The target is a PepSY-like domain-containing protein from Terrimonas ferruginea.

Target sequence: MKKILLLLLLPLFLLTSCEKEKTIDADDLPASANGFVDTHFPNEGITQVTRVWDDLRISYKVYLTNGARLDFNRQGDIIEMQCHSGLPDSVFPLLVLDYVRTHYPGVFIRGWERDHEIREVKLSNGLKLEFDKHGNFLRIDD

Starting nanobody sequence: QVQLQESGGGLVQPGGSLRLSCAASGTIVGSHIMGWYRQAPGKERELVASITSKGDIFYAESVEGRFTISRDNVKNTLYLQMNSLKPEDTAMYYCRDRKYLSWGQGTQVTVSS

The two are predicted to dock like this:
Amino acid sequence: MKKILLLLLLPLFLLTSCEKEKTIDADDLPASANGFVDTHFPNEGITQVTRVWDDLRISYKVYLTNGARLDFNRQGDIIEMQCHSGLPDSVFPLLVLDYVRTHYPGVFIRGWERDHEIREVKLSNGLKLEFDKHGNFLRIDD
Amino acid sequence: QVQLQESGGGLVQPGGSLRLSCAASGTIVGSHIMGWYRQAPGKERELVASITSKGDIFYAESVEGRFTISRDNVKNTLYLQMNSLKPEDTAMYYCRDRKYLSWGQGTQVTVSS
Repeated sequence: MKKILLLLLLPLFLLTSCEKEKTIDADDLPASANGFVDTHFPNEGITQVTRVWDDLRISYKVYLTNGARLDFNRQGDIIEMQCHSGLPDSVFPLLVLDYVRTHYPGVFIRGWERDHEIREVKLSNGLKLEFDKHGNFLRIDD
Repeated sequence: QVQLQESGGGLVQPGGSLRLSCAASGTIVGSHIMGWYRQAPGKERELVASITSKGDIFYAESVEGRFTISRDNVKNTLYLQMNSLKPEDTAMYYCRDRKYLSWGQGTQVTVSS
């Protein structure tokens, strides 16, 4: 009975995983998402685009030639960014850049994510900082 | 292999118009995301407009309503119609094919009285 149930779950999980994630052409991204890539990463190519369908929501994961990963919501708004070698200054409000440069000289930003009104910034030293949507510092988050 | 040749730049007074052309070879206009970029002296290259293979268009906020990107798939050419030009539009303008990471040589647009 356990073995039969486990085997049934494995095929169903594989089928749902394939349907929930699909490699797509970059031309199928929302125009604003392509615009974001072209604006902030003009010297990078797109290596892969994955459309993710989860809980009736569509999102997009975009992978770039420099190793960056950009996540967009259905509307093509940026929701998460990661780049081990650093994210470009153009994606941040000046207040965020000024705060990081003042308090963490020599440290760069390698991650960003949006959660409602909070913007989380991941630094190259491993610290996570929280800002509001206007770029005002709120707190350090482990 | 892929070659992009911009033309149509020049000197124009504020409020004037120009039409830029990008003749492509080694790639098919309309098959990939293509766009226009510009670079003013001492500044970084910035996106002006892009168009997907499906015809979806994105404009930078600074040019929206004044500039129009278009293409002619028969002539294999990308266009940028620039109306109501401002001194801030002065830059070298480049055509790009995103699939091949290709840039054109650029055409100079100068807006001054």

All structures and binding outcomes described here are computed predictions, not measurements.

## Trial 1: I33T and L101G

With I33T in CDR1 and L101G in CDR3, the binder greatly underperforms its parent, the starting design, in silico. The parent's I33 rests against target helix residues A26, D27 and N34, while its L101 only grazes target E44 and G45. The variant cannot be placed reliably on the target. Losing isoleucine's nonpolar bulk is a plausible cause, though glycine may also loosen CDR3. Neither replacement is kept.

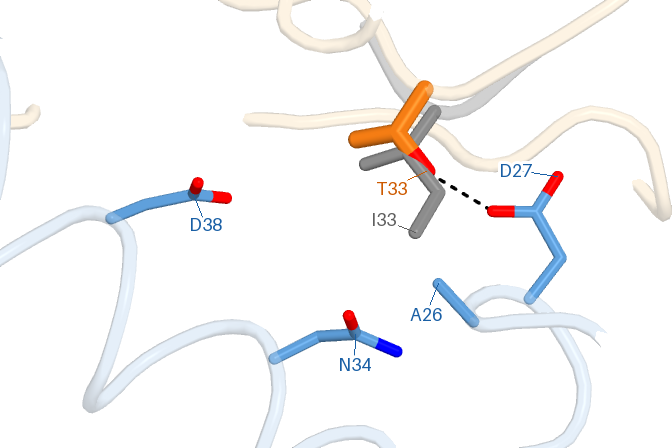
I33T is shown with the old side chain in gray, the new one in orange, and target A26, D27, N34 and D38 in blue. Each close-up shows one of several predicted models, with close polar atoms joined by dashes; the text goes by what most predictions agree on, which may be fewer bonds.

## Trial 2: G30S and T52M

G30S in CDR1 and T52M in CDR2 together outperform the parent in silico. Binder position 30 has no lasting target contact before or after. T52 only brushes target D27 and N34, whereas the longer, flexible methionine packs against D27, A31 and N34. The backbone of binder S53 gains a hydrogen bond to target D27, and binder R98 loses one to the backbone of target N34. Better coverage of the helical surface is the likely benefit, although the replacements are not separated. Both enter the new parent.

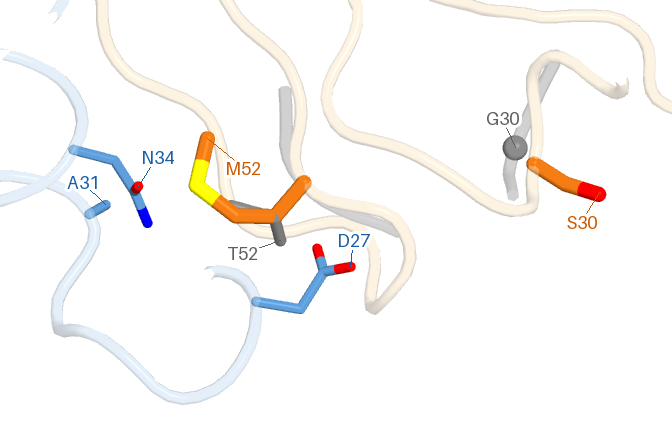
T52M and G30S are shown with target D27, A31 and N34.

## Trial 3: M52T and F58S

Combining M52T and F58S in CDR2 gives a design that underperforms badly in silico. In the parent, M52 covers target D27, A31 and N34, and F58 lies on target S32 and G35. The variant has no dependable pose. Small helix residues leave room for a flat aromatic ring, which serine cannot imitate. Since the starting design docks with T52, the missing ring is the stronger suspect. The parent stays.

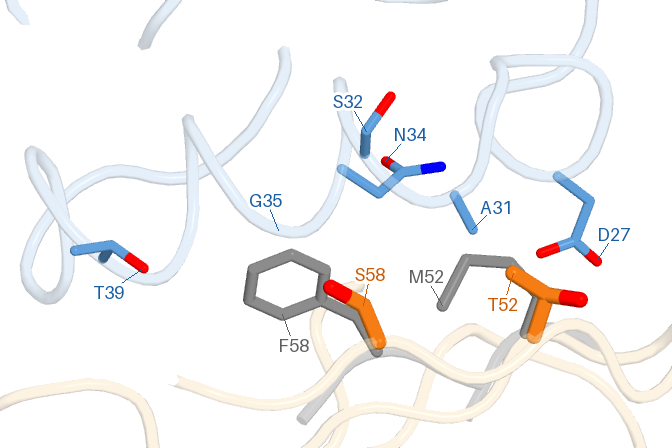
F58S and M52T appear beside target D27, A31, S32, N34, G35 and T39.

## Trial 4: M52T and K54S

The CDR2 pair M52T and K54S underperforms the parent by a wide margin in silico. Besides the methionine, it removes the positive charge with which binder K54 forms a salt bridge to target D28. No reliable complex emerges. Giving up packing and charge pairing together may leave CDR2 poorly anchored, but the share of each is unknown. Both replacements are discarded.

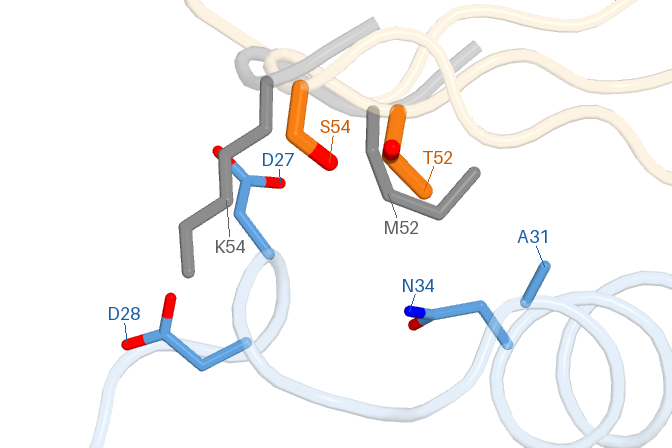
M52T and K54S are drawn with target D27, D28, A31 and N34.

## Trial 5: S31N

S31N in CDR1 performs about as well as the parent in silico. Serine just reaches target D27, and asparagine makes no persistent contact. Elsewhere, binder Y37 stops packing against target P42 and binder R96 loses a hydrogen bond to the backbone of target E44, with no evident cost. The parent retains S31.

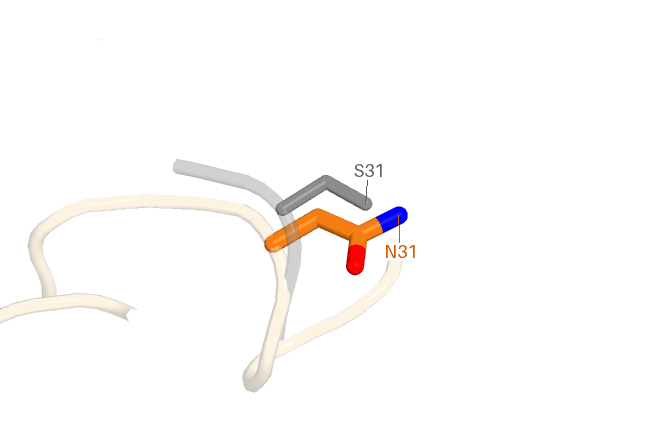
S31N is shown with no target residue close enough to draw.

## Trial 6: S31T

With S31T, the design roughly matches the parent in silico. Threonine keeps a hydroxyl but gives up serine's faint contact with target D27. Together with the asparagine result, this suggests that binder position 31 is peripheral and tolerates modest polar replacements. The parent is unchanged.

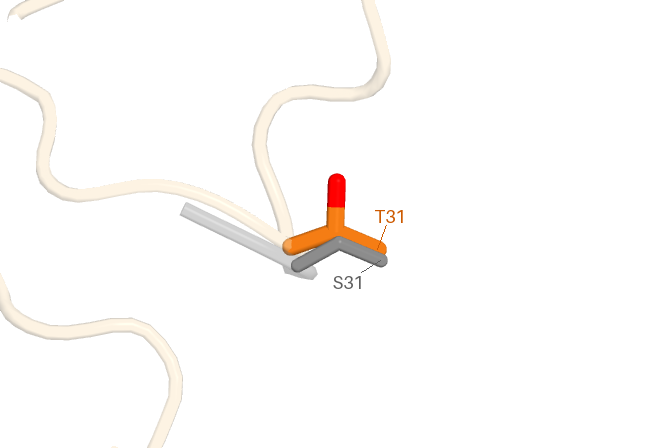
S31T appears without target residues, none being near enough to include.

## Trial 7: I28T and M52T

A variant carrying I28T in CDR1 and M52T in CDR2 underperforms in silico. Neither side chain at binder position 28 steadily engages the target. At 52, packing against target D27, A31 and N34 shrinks to light contact with D27 and N34, and the backbone of binder S53 loses its hydrogen bond to D27. Binder R98 regains its bond to the target N34 backbone and its packing against target I46, apparently without making up the difference.

The variant is dropped. Its decline is smaller than those of trials 3 and 4, which share M52T, suggesting that F58S and K54S carry costs of their own.

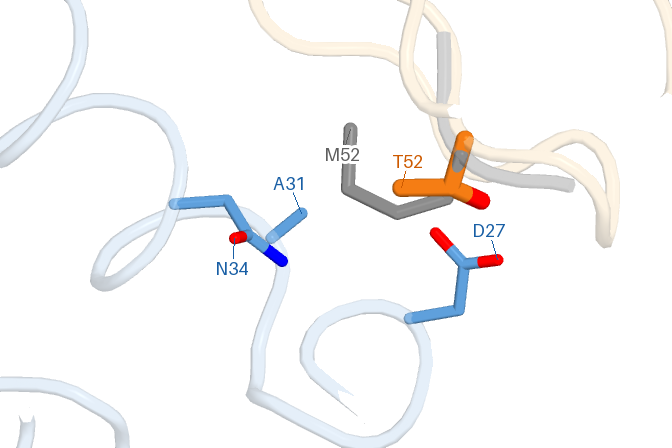
M52T is seen against target D27, A31 and N34.

## Trial 8: S31H and F58Q

In silico, S31H in CDR1 with F58Q in CDR2 severely underperforms the parent. The parent's S31 hardly meets target D27, whereas its F58 covers target S32 and G35. The variant's placement is too uncertain to read contacts from. Glutamine is longer than serine but is likewise polar and ringless, so the result fits a need for aromatic packing, although harm from histidine cannot be excluded. Neither replacement goes forward.

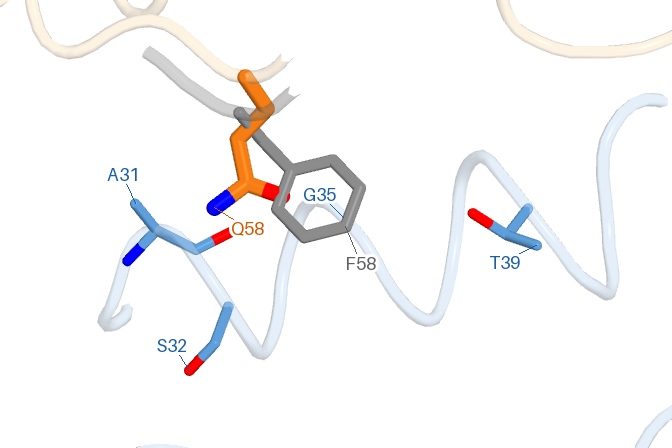
F58Q is shown with target A31, S32, G35 and T39.

## Trial 9: L101M

The single CDR3 replacement L101M outperforms the parent in silico. Leucine lies against target G45, while methionine settles on the adjoining loop residues N43 and E44. Its unbranched chain may follow that loop more easily, and even polar residues offer carbon atoms to pack against. The gain comes although binder Y37 loses a hydrogen bond to target D38 and its packing against P42, and binder R96 loses its bond to the target E44 backbone. This variant becomes the parent.

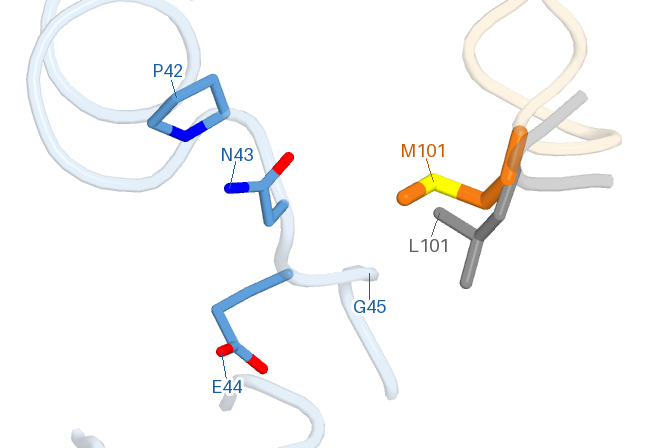
L101M is drawn beside target P42, N43, E44 and G45.

## Trial 10: R98K

R98K in CDR3 underperforms heavily in silico. Arginine packs against and hydrogen-bonds to target N34 while forming a salt bridge with target D38. Lysine keeps the salt bridge and packs against D38, but lets go of N34. Binder I33 also loses its packing against N34, and binder R96 its salt bridge to D38, though binder Y37 recovers a hydrogen bond to D38. Charge alone seems insufficient: arginine's broad, flat guanidinium group probably fits against N34 in a way that lysine's compact amine cannot. The parent keeps R98.

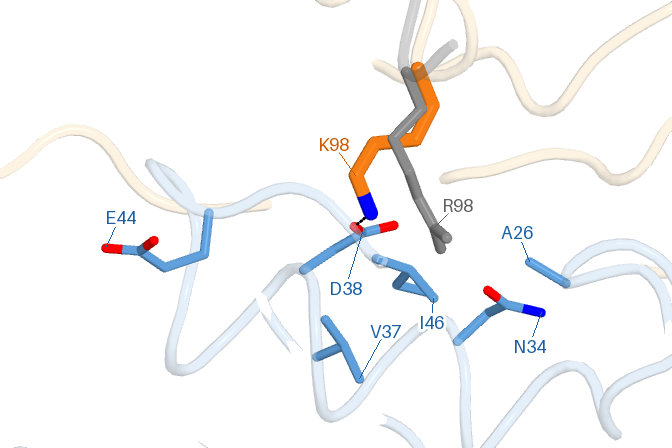
R98K is shown among target residues including N34, V37, D38 and I46.

## Trial 11: I57T and R96W

Pairing I57T in CDR2 with R96W in CDR3 yields a design that outperforms the parent in silico. Binder position 57 only skims target A31 with either side chain. R96 forms a salt bridge with target D38 and a hydrogen bond to the backbone of target P42; tryptophan exchanges these for packing against D38. Binder Y37 also regains its packing against P42.

With binder R98 already supplying a countercharge to D38, a broad ring may be more useful here than another arginine. A contribution from T57 remains possible, and the new parent carries both replacements.

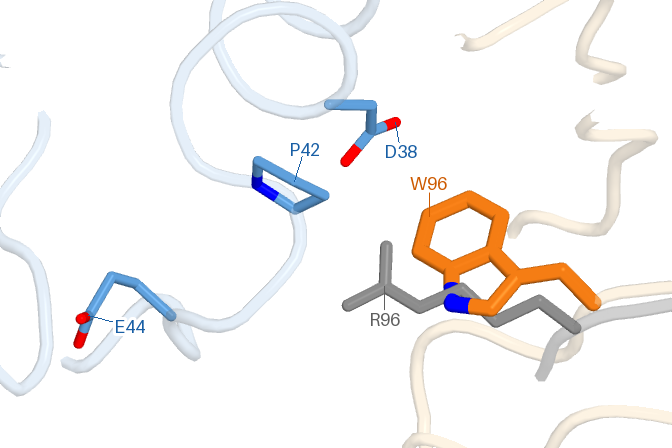
R96W appears with target D38, P42 and E44.

## Trial 12: M101A

Shortening a CDR3 side chain through M101A makes the design underperform in silico. In this parent, methionine only lightly touches target P42, N43 and E44, and alanine has no consistent contact. Such faint contacts explain the decline only in part, but reach toward the target loop appears useful. M101 is retained.

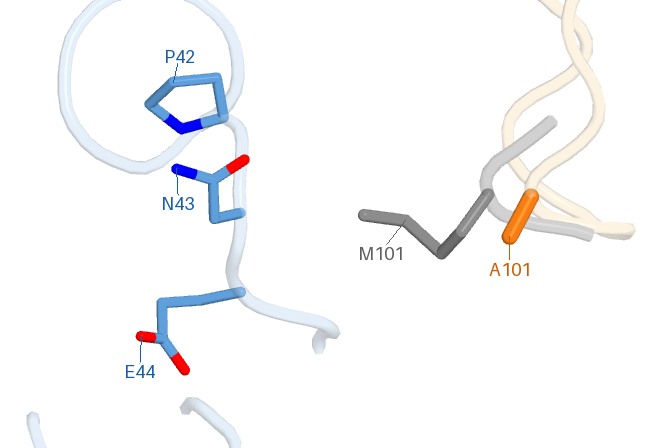
M101A is seen with target P42, N43 and E44.

## Trial 13: M52T and T57I

M52T and T57I, both returning CDR2 positions to their starting residues, underperform the parent in silico. Methionine's packing against target N34 gives way to threonine's marginal contact with D27 and N34, while binder position 57 stays at the fringe of target A31. The pattern agrees with trials 2 and 7 in pointing to methionine, though it is never changed alone. The parent stands.

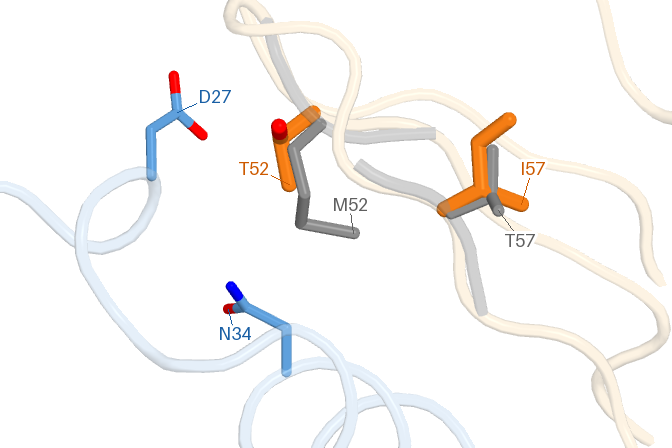
M52T and T57I are shown with target D27 and N34.

## Trial 14: D56M and R98K

With D56M in CDR2 and R98K in CDR3, the binder greatly underperforms in silico. Its position 56 scarcely meets target A31 before or after. Lysine this time preserves both the hydrogen bond to target N34 and the salt bridge to target D38, but its packing again shifts from N34 to D38. That shift is common to both lysine variants, suggesting that the fit against N34 matters beyond the hydrogen bond. D56M may add its own cost, and neither replacement is adopted.

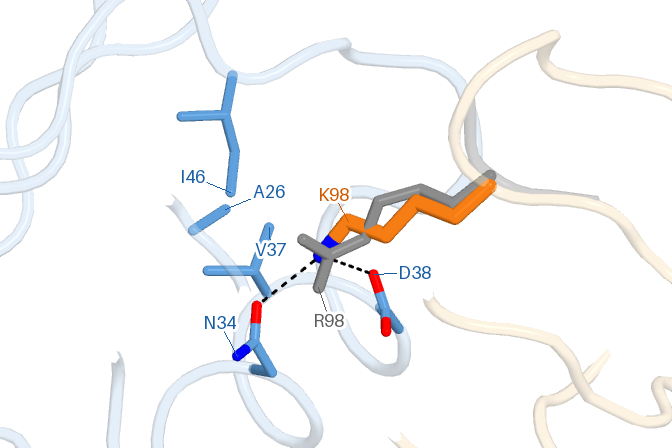
R98K is drawn with target A26, N34, V37, D38 and I46.

## Trial 15: I33R and T57I

The combination of I33R in CDR1 and T57I in CDR2 underperforms sharply in silico. The parent's I33 sits against target D27 and N34, and its T57 just brushes target A31; the variant has no trustworthy pose. Earlier parents dock with I57, so suspicion falls mainly on I33R. Despite the acidic target residues nearby, a long, charged side chain may not fit a space suited to isoleucine. The parent is kept.

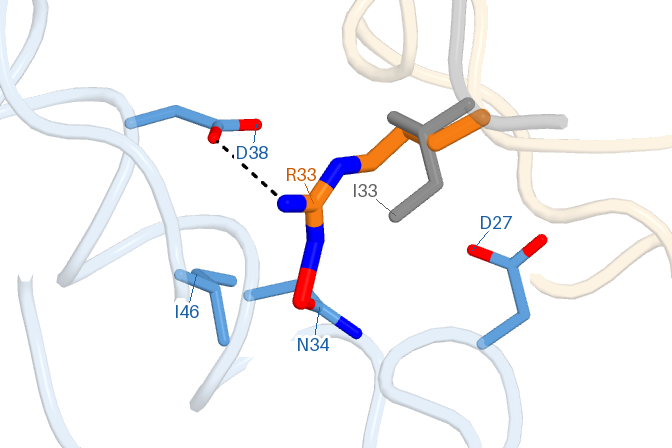
I33R appears beside target D27, N34, D38 and I46.

## Trial 16: T57N and R98Q

T57N in CDR2 together with R98Q in CDR3 underperforms the parent by a large margin in silico. The parent's T57 makes only glancing contact with target A31, whereas its R98 engages target N34 and D38. The variant cannot be positioned with confidence. Glutamine can form hydrogen bonds, but it is shorter than arginine and cannot make the salt bridge, so R98Q is the likelier cause. Neither replacement is carried forward.

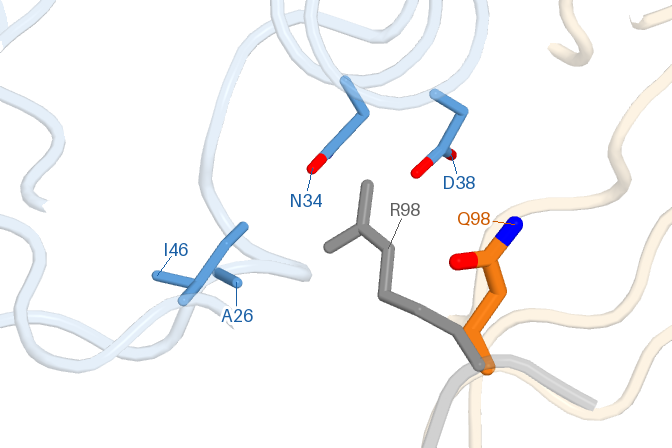
R98Q is shown with the variant laid onto the earlier design's pose, beside target A26, N34, D38 and I46.

## The final design

The best design comes from trial 11 and carries G30S, T52M, I57T, R96W and L101M. It far outperforms the starting design in silico, and its interface is predicted with confidence.

Final sequence: QVQLQESGGGLVQPGGSLRLSCAASGTIVSSHIMGWYRQAPGKERELVASIMSKGDTFYAESVEGRFTISRDNVKNTLYLQMNSLKPEDTAMYYCWDRKYMSWGQGTQVTVSS

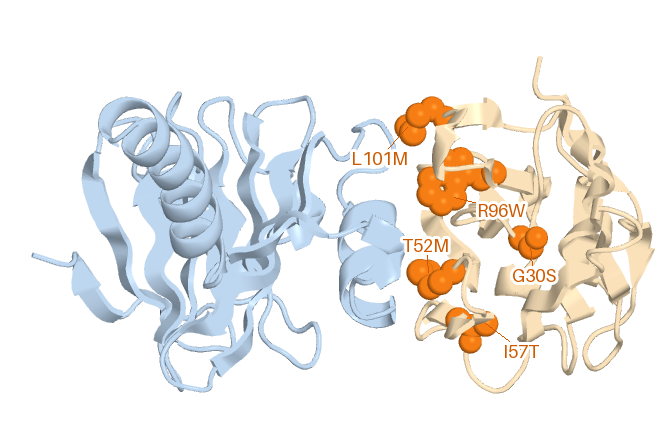
The whole final complex is shown with the target in pale blue, the binder in pale orange, and side chains that differ from the start as orange spheres.

## What this target wants from a binder

The predictions favor a binder that covers the target's helical surface from D27 to D38 with nonpolar side chains and meets its acidic residues with well-placed positive charges. The clearest preference is arginine at binder position 98, packed against target N34 and paired with D38. Evidence from paired replacements supports isoleucine at binder position 33 and methionine at 52 against target N34, an aromatic ring at 58 over target A31, S32 and G35, and lysine at 54 opposite target D28.

Tryptophan at binder position 96, introduced alongside T57, is favored against target D38, as is methionine at 101 near the target's P42–E44 loop. Binder framework residues Y37 and L47 also pack against target D38, and binder S53 hydrogen-bonds to target D27, but no trial tests alternatives there.

The predictions argue against treating lysine or glutamine as a stand-in for binder R98, putting polar or charged side chains at 33 or 58, removing the charge at 54, or shortening the methionines at 52 and 101. Modest polar replacements at binder position 31 bring no predicted gain.